# Substitutions in a minibinder against ParE

The target was the plasmid stabilization system protein ParE from Burkholderiaceae.

Target sequence: MGQAKLKLLILEEAQEDTKDLCRYILRSFSAETWKQTSAELAVTFGNIRQFPQSGYVPAELSDFGCLNFREALSGRNRAIYGVCDDAIYIHFVTDTRRDLRTLLQKRLLRSRW

Starting binder: DEELRELLKELRELMRFADPRAFWRNEAFLSRVIKVIMRLEPAMSSSHGKFKIGDDEDEIRDYFDSLIEDAQQ

Structure prediction before any mutation:
Amino acid sequence: MGQAKLKLLILEEAQEDTKDLCRYILRSFSAETWKQTSAELAVTFGNIRQFPQSGYVPAELSDFGCLNFREALSGRNRAIYGVCDDAIYIHFVTDTRRDLRTLLQKRLLRSRW
Amino acid sequence: DEELRELLKELRELMRFADPRAFWRNEAFLSRVIKVIMRLEPAMSSSHGKFKIGDDEDEIRDYFDSLIEDAQQ
């Protein structure tokens, strides 16, 4: 127990989510609010890395059993992540009020994969 | 991974023609959407070196602080 922690990787689209969140917070609130929000996100990422299995299945997906995405709350936001190939990938960073199903659809339709 | 790319094409076709709410009640459909995103997105990010390593909280904080300047541009 306590084996080496998995690598945590913030995917390009999650980076864009974070940039969008920063722009929104600066426009609607303040740089001070962003510093607080981003500090909370950094702590959340550390907790994900420490205990990747402790995240909850997002409520949008809970009716369908184990679907391998998990969420970790960070203030009014959440990080949506999955474990694949012995690494943790952050796929989304979004306000908890955003419907994950809509985000999945947009990701699938708008990706350049 | 051509199998995943073919699945992506099929899922996109299905999503263009019907109410997304009907699709999200289908466990097999949702499972396939999640499989594609979980497997294909990291592979694409890795091949272009576009992911950010988040192993160090101080580096993550520095990254987030740098976004303030980008957002104000």

Every structure here was computed rather than measured, and every outcome came from comparing predicted interfaces.

## Step 1: R to H at position 12, L to Y at position 30

Honestly, the H12/Y30 mutant looked like a wash in the prediction, so the starting design remained the baseline. In the binder's first helix, H12 kept the arginine's hydrogen bond to the backbone of target L108 but lost those to S111. In the second helix, Y30 left target L61, stayed against F64, and reached R101 and Q105, hydrogen bonding to the latter. The gains and losses may have cancelled.

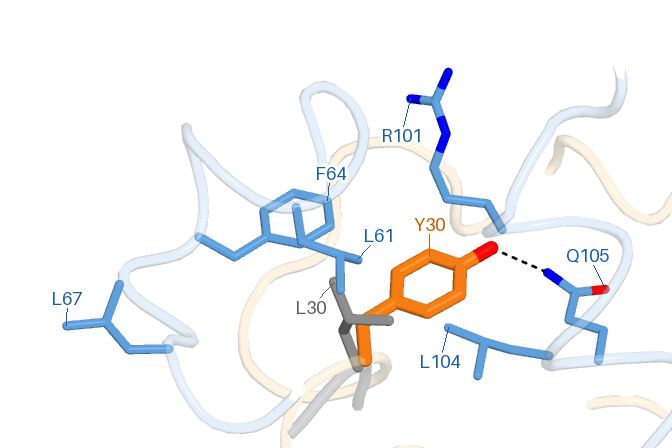
L to Y at position 30 near target L61, F64, R101 and Q105, with the old side chain gray, the new one orange and target residues blue. These views use one predicted model apiece and draw its polar contacts as dashes; only those that persist from model to model count as bonds in the text.

## Step 2: L to Q at position 11, E to D at position 41

The Q11/D41 variant was predicted to bind far less tightly than the baseline and was dropped. Binder L11 had rested on target L108, while binder E41 had formed a salt bridge with target R107 and a hydrogen bond with H91. The model could not place the mutant reliably, so its contacts were unknown. A shorter acid might have fallen short of its partners, and glutamine was a poor chemical match for a leucine surface.

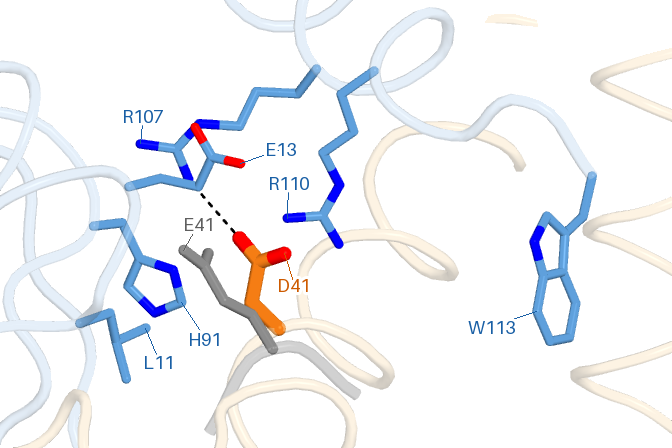
E to D at position 41, with target H91, R107 and W113.

## Step 3: R to W at position 5, F to A at position 51

With W5 and A51 in place, the baseline was outperformed in the prediction, and both were carried forward. Binder R5 had only grazed target W113, whereas the tryptophan packed against it, plausibly extending the nonpolar cover around that ring. In the binder's loop, F51 had lain against target I10, and the small alanine met L9 instead. Binder E41 also gained a salt bridge to target R110. Neither substitution was tested alone, so the credit could not be divided.

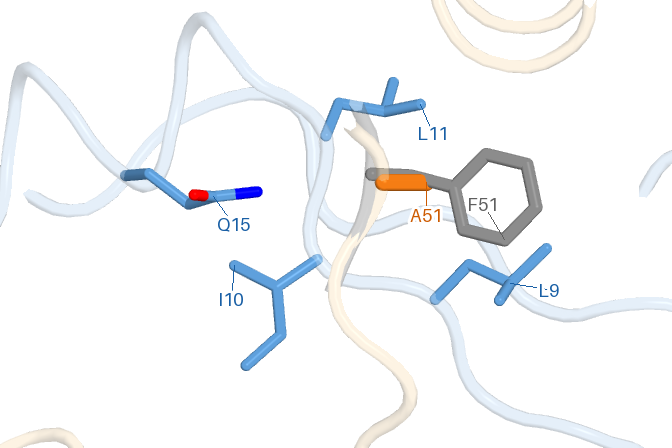
F to A at position 51, with target L9 and I10.

## Step 4: I to D at position 37, Q to N at position 72

Frankly, the D37/N72 mutant looked like a large step backward in the model, and it was discarded. No trustworthy complex emerged. Binder I37, in the second helix, had packed against target R107, while Q72, at the end of the third helix, had hardly reached target L26. The aspartate was the likelier culprit, since it put a charge beside target leucines where shedding water would be costly.

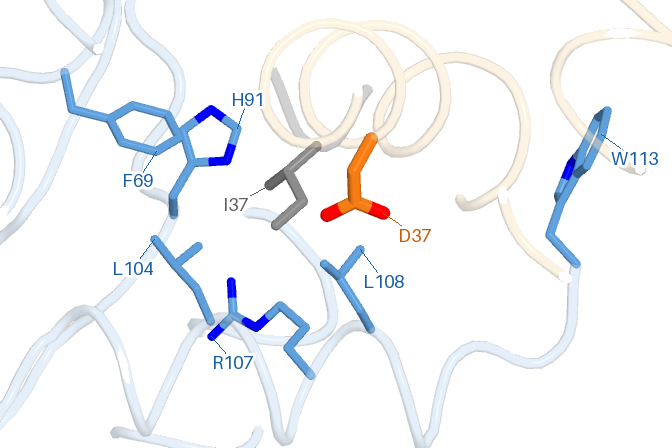
I to D at position 37, with target L104, R107, L108 and W113.

## Step 5: M to L at position 15, R to V at position 25

The L15/V25 variant was expected to bind less tightly than the baseline, which stayed. Binder M15 had spanned target Q105, L108 and L109. Leucine kept the first two but missed L109, and neighbouring binder R12 lost its packing on target L108 and L109. Position 25 only brushed target F64 with either side chain. Methionine's longer, flexible reach probably suited this patch better.

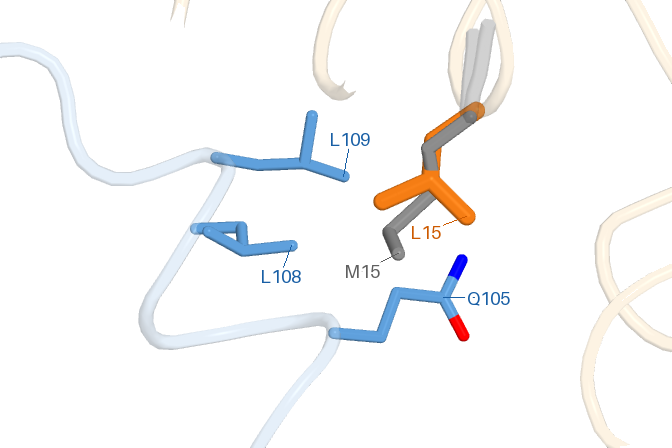
M to L at position 15, with target Q105, L108 and L109.

## Step 6: R to I at position 12, E to H at position 41

Adopting I12 and H41 would have left the baseline by far the better predicted binder, so neither was kept. Isoleucine touched target W113 but could not make the arginine's hydrogen bonds to the backbone of target L108 and R110. Histidine contacted only target L11, giving up the bond to H91 and salt bridges to R107 and R110. Removing an acid from beside target E13 evidently did not compensate.

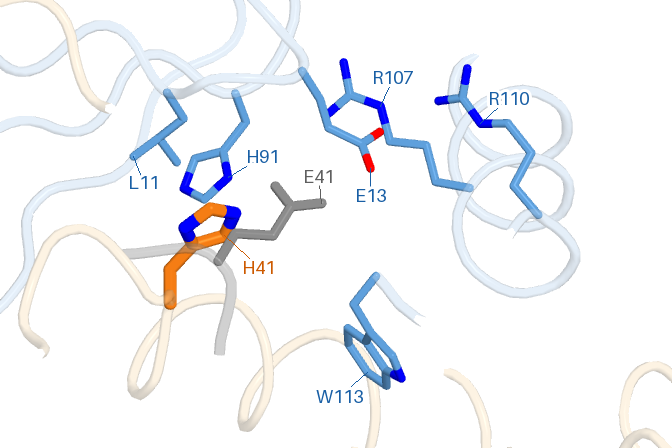
E to H at position 41, with target L11, E13, H91, R107 and R110.

## Step 7: L to W at position 30, G to I at position 54

The W30/I54 mutant looked like an improvement in the prediction and became the baseline. Binder W30 gave up target L61 but spanned F64, R101 and L104, a reach that suited a broad indole. In the binder's strand, I54 kept the glycine's backbone hydrogen bond with target L8 and added packing against target L8 and I10. Isoleucine also favors strand geometry, so either substitution could have contributed.

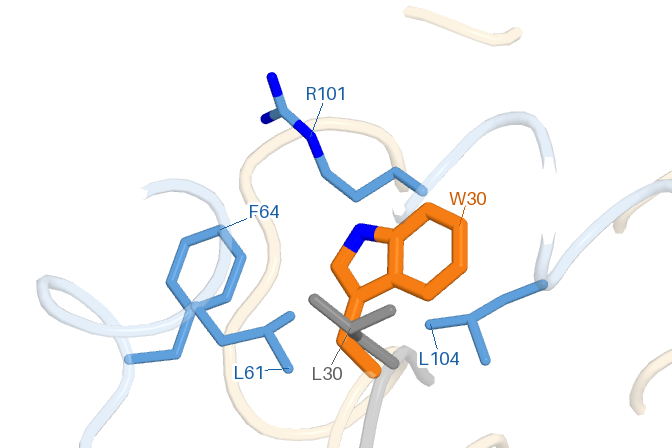
L to W at position 30, with target L61, F64, R101 and L104.

## Step 8: R to Y at position 12, I to W at position 54

The Y12/W54 variant was modelled as binding far more weakly than the baseline and was set aside. Tyrosine still lay against target L109 but lost the arginine's hydrogen bonds to L108 and S111. Binder W54 preserved the backbone pairing yet no longer packed on target L8 or I10. The larger ring apparently did not fit where the isoleucine had.

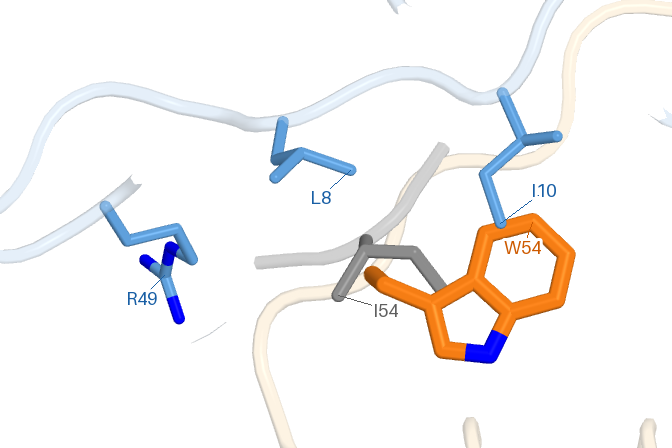
I to W at position 54, with target L8 and I10.

## Step 9: R to Y at position 12, E to L at position 41, L to F at position 67

Had Y12, L41 and F67 gone ahead, predicted binding would have fallen far below the baseline's, so they were dropped. Binder Y12 had no consistent partner. L41 packed against target F69 and H91 but could form neither the glutamate's hydrogen bond nor its salt bridge. In the third helix, F67 kept target T18, K19 and C22 but lost W34. The missing polar contacts seemed the likeliest cause.

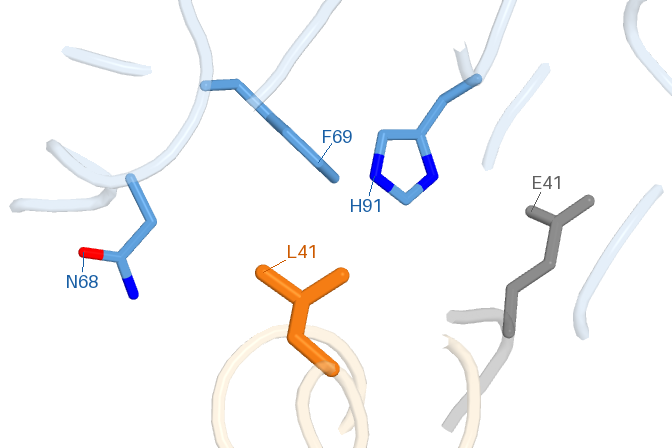
E to L at position 41, with target N68, F69 and H91 and the old binder laid onto the new pose.

## Step 10: W to F at position 24, E to D at position 41, I to V at position 54

The F24/D41/V54 mutant looked like a major setback in the model and was not retained. Binder F24, in a loop, kept target R101 and added F64, while V54 held target L8 but lost I10. D41 scarcely reached target L11 and H91 and made no salt bridge with R107. This suggested that the right charge was not enough without glutamate's extra methylene.

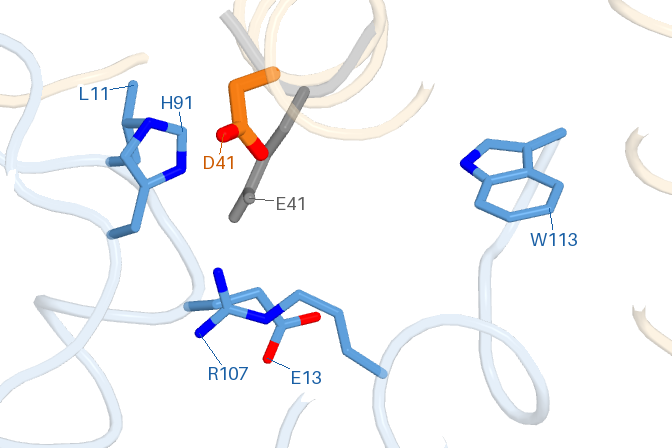
E to D at position 41, with target L11, H91 and R107.

## Step 11: W to L at position 24, K to V at position 52

The L24/V52 variant was predicted to bind less well than the baseline and was rejected. Binder L24 still met target R101. V52 retained the lysine's backbone hydrogen bond with target I10 and its packing on I10 and Q15. Elsewhere, binder M38 lost target G82, but the contacts offered no clear explanation.

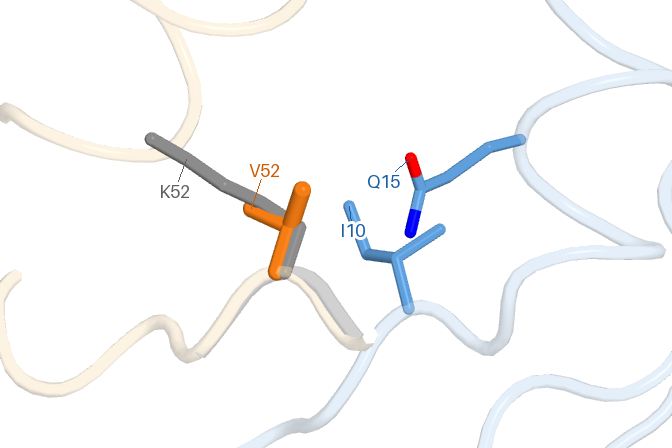
K to V at position 52, with target I10 and Q15.

## Step 12: M to K at position 15, A to G at position 51

Taking on K15 and G51 would have left the baseline far ahead in predicted affinity, so it stood. Of the methionine's three target partners, lysine kept only L108, and binder R12 lost its hydrogen bond to that residue's backbone. G51 lost the alanine's contact with target L9. A charge beside the target's leucines and a more flexible binder loop could both have hurt.

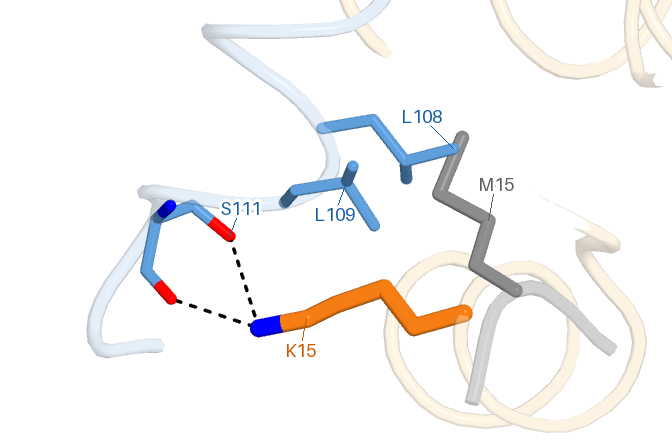
M to K at position 15, with target L108, L109 and S111 and the old binder laid onto the new pose.

## Step 13: M to Q at position 38, E to Q at position 41

Honestly, the Q38/Q41 mutant looked much worse in the prediction, and it went no further. Binder M38 had packed against target N68, F69 and G82, whereas glutamine kept only N68, albeit with a hydrogen bond. Q41 had glutamate's length without its charge, and it lost target R107 and only skimmed H91. Position 41 seemed to need both properties, though the change at 38 clouded that inference.

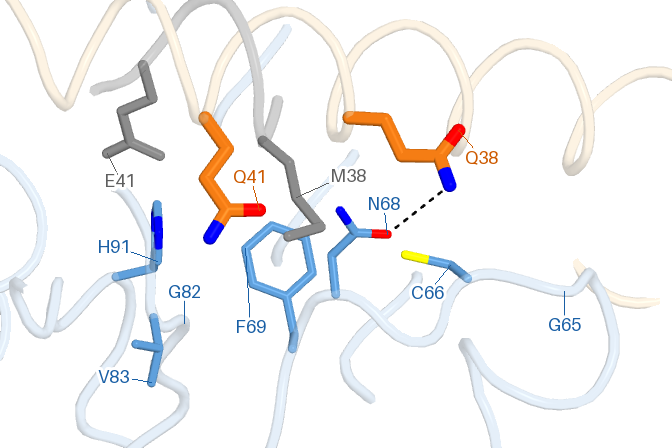
E to Q at position 41 and M to Q at position 38, with target N68, F69, G82 and H91 and the old binder laid onto the new pose.

## Step 14: S to W at position 45, D to G at position 55

The W45/G55 variant was expected to bind much less tightly than the baseline and was abandoned. Binder W45 traded the serine's hydrogen bond to the backbone of target E12 for packing on target L11 and H91, possibly crowding the site used by binder E41. G55 kept a backbone hydrogen bond to target R49 but lost the aspartate's salt bridge to it and its contact with K7.

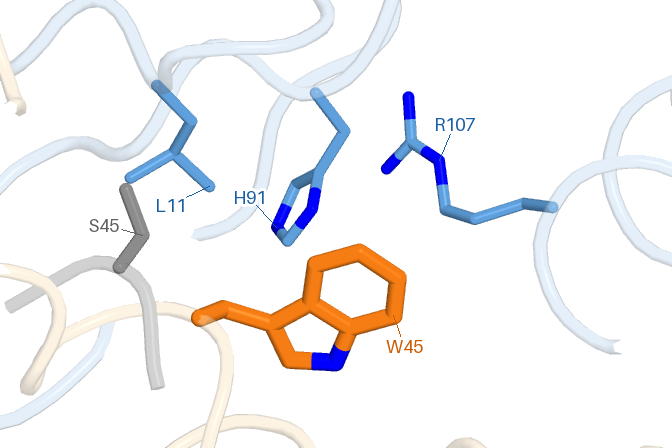
S to W at position 45, with target L11, H91 and R107 and the old binder laid onto the new pose.

## Step 15: R to E at position 12, I to E at position 37, K to R at position 52

Against E12, E37 and R52 together, the baseline remained much the stronger predicted binder and was kept. The charge reversal left binder position 12 without a stable contact. E37 stayed on target R107 and hydrogen bonded to S111, but lost L104, L108 and W113, suggesting again that an acid did not suit this site. R52 kept its backbone pairing with target I10 but no longer packed against it.

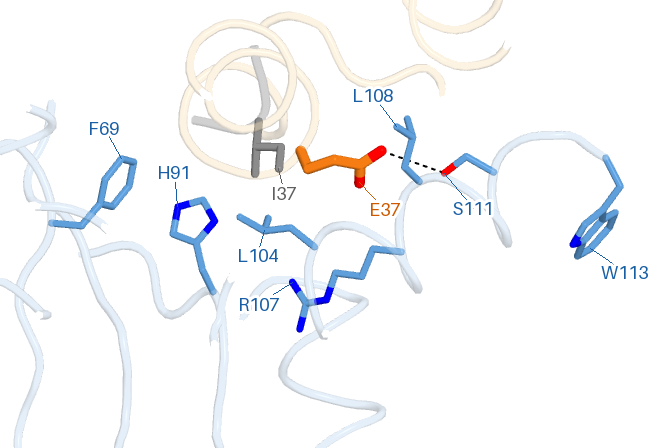
I to E at position 37, with target L104, R107, L108, S111 and W113.

## Step 16: L to V at position 67, Q to N at position 72

The V67/N72 mutant looked about even with the baseline in the model and did not replace it. The smaller valine kept all four of the leucine's target partners, T18, K19, C22 and W34, and N72 only grazed target L26. Binder I68 gained target C22, while binder Y63 lost a hydrogen bond to target T18. Seeing N72 tolerated here pointed further toward D37 as the problem in step 4.

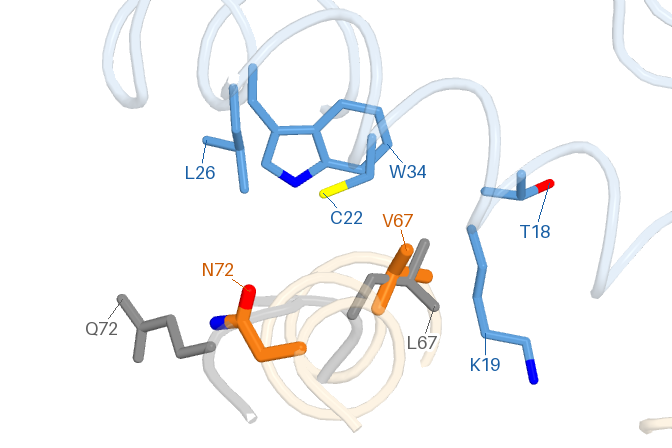
L to V at position 67 and Q to N at position 72, with target T18, K19, C22, L26 and W34.

## Step 17: I to W at position 34, K to M at position 52

The W34/M52 variant was computed to bind far less tightly than the baseline and was discarded. Binder W34 kept the isoleucine's contacts with target L61, C66 and F69 and added L104, while M52 reproduced the lysine's contacts. The local contacts did not explain the drop. Binder R12 lost its bonds to target S111 and binder R16 left target L109, so the bulky ring may have shifted the helices.

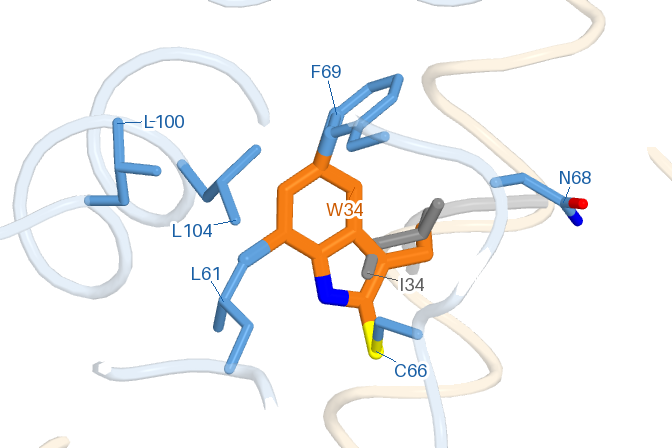
I to W at position 34, with target L61, C66, F69 and L104.

## Step 18: L to P at position 11, I to Q at position 37

Accepting P11 and Q37 would have weakened predicted binding sharply, so the baseline held. Proline lost the leucine's contact with target L108 and probably strained the binder's first helix. Q37 kept only target L104, losing R107, L108 and W113. Even an uncharged polar residue seemed a poor replacement for isoleucine, although the proline could have accounted for much of the loss.

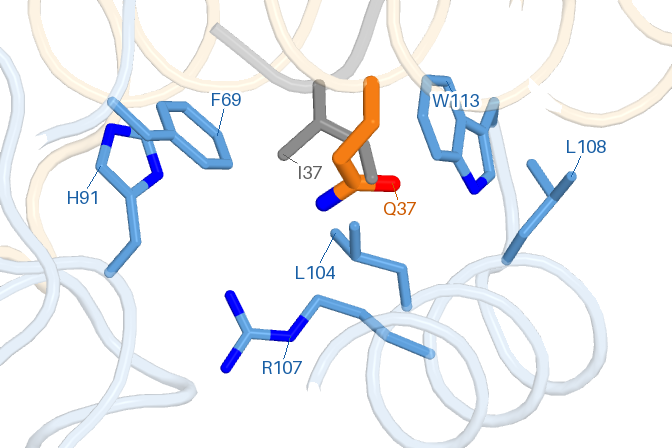
I to Q at position 37, with target L104, R107, L108 and W113.

## Step 19: S to I at position 31, S to I at position 46, L to V at position 67

The I31/I46/V67 mutant looked like an improvement in the prediction, and all three were kept. Binder I46 packed against target L9, which the serine had scarcely reached. I31, like its predecessor, only brushed target C66. V67 again kept its four target partners, and binder I68 again gained target C22. Since valine had brought no net gain in step 16, the new nonpolar contact at 46 was the most plausible contributor, though it was not isolated.

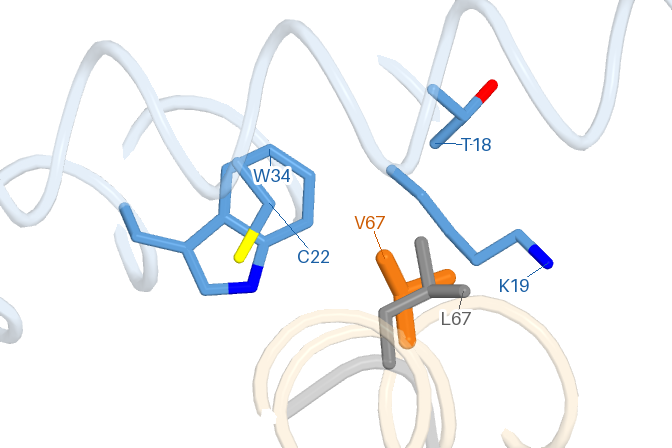
L to V at position 67, with target T18, K19, C22 and W34.

## The final design

The best design combined the substitutions from steps 3, 7 and 19. Its interface was modelled with confidence, and it was predicted to bind far better than the starting design.

Final binder: DEELWELLKELRELMRFADPRAFWRNEAFWIRVIKVIMRLEPAMSISHGKAKIIDDEDEIRDYFDSVIEDAQQ

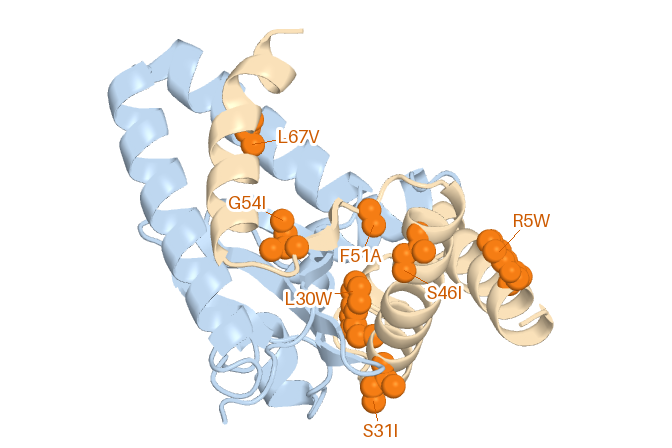
The final complex, with the target pale blue, the binder pale orange and side chains that differ from the start as orange spheres.

## What the predictions favored against ParE

The predictions favored nonpolar cover over the target's C-terminal L104, L108, L109 and W113, supplied by binder W5, L8, L11, M15, W30 and I37. Within that surface, they favored glutamate at binder position 41, reaching target H91 and R107, and a hydrogen bond donor at 12, with arginine retained and histidine apparently tolerated. Every variant that replaced E41 or I37 fared far worse, although each carried other substitutions too.

Along the target's L8 to I10 strand, the favored arrangement was backbone pairing through binder positions 52 and 54, with isoleucines at 46 and 54 and alanine at 51. Nearby, binder D55 and E57 offered acids to target R49. The binder's third helix laid I60, F64, I68 and either leucine or valine at 67 against the target's helices, though only 67 was varied among these.

The predictions argued against shortening or neutralizing binder E41, placing polar or charged side chains at 11, 15, 37 or 38, and putting an acid, isoleucine or tyrosine at 12. Tryptophan appeared in improved designs at 5 and 30 but in much poorer ones at 34, 45 and 54, so added bulk seemed useful only where the target left room for it.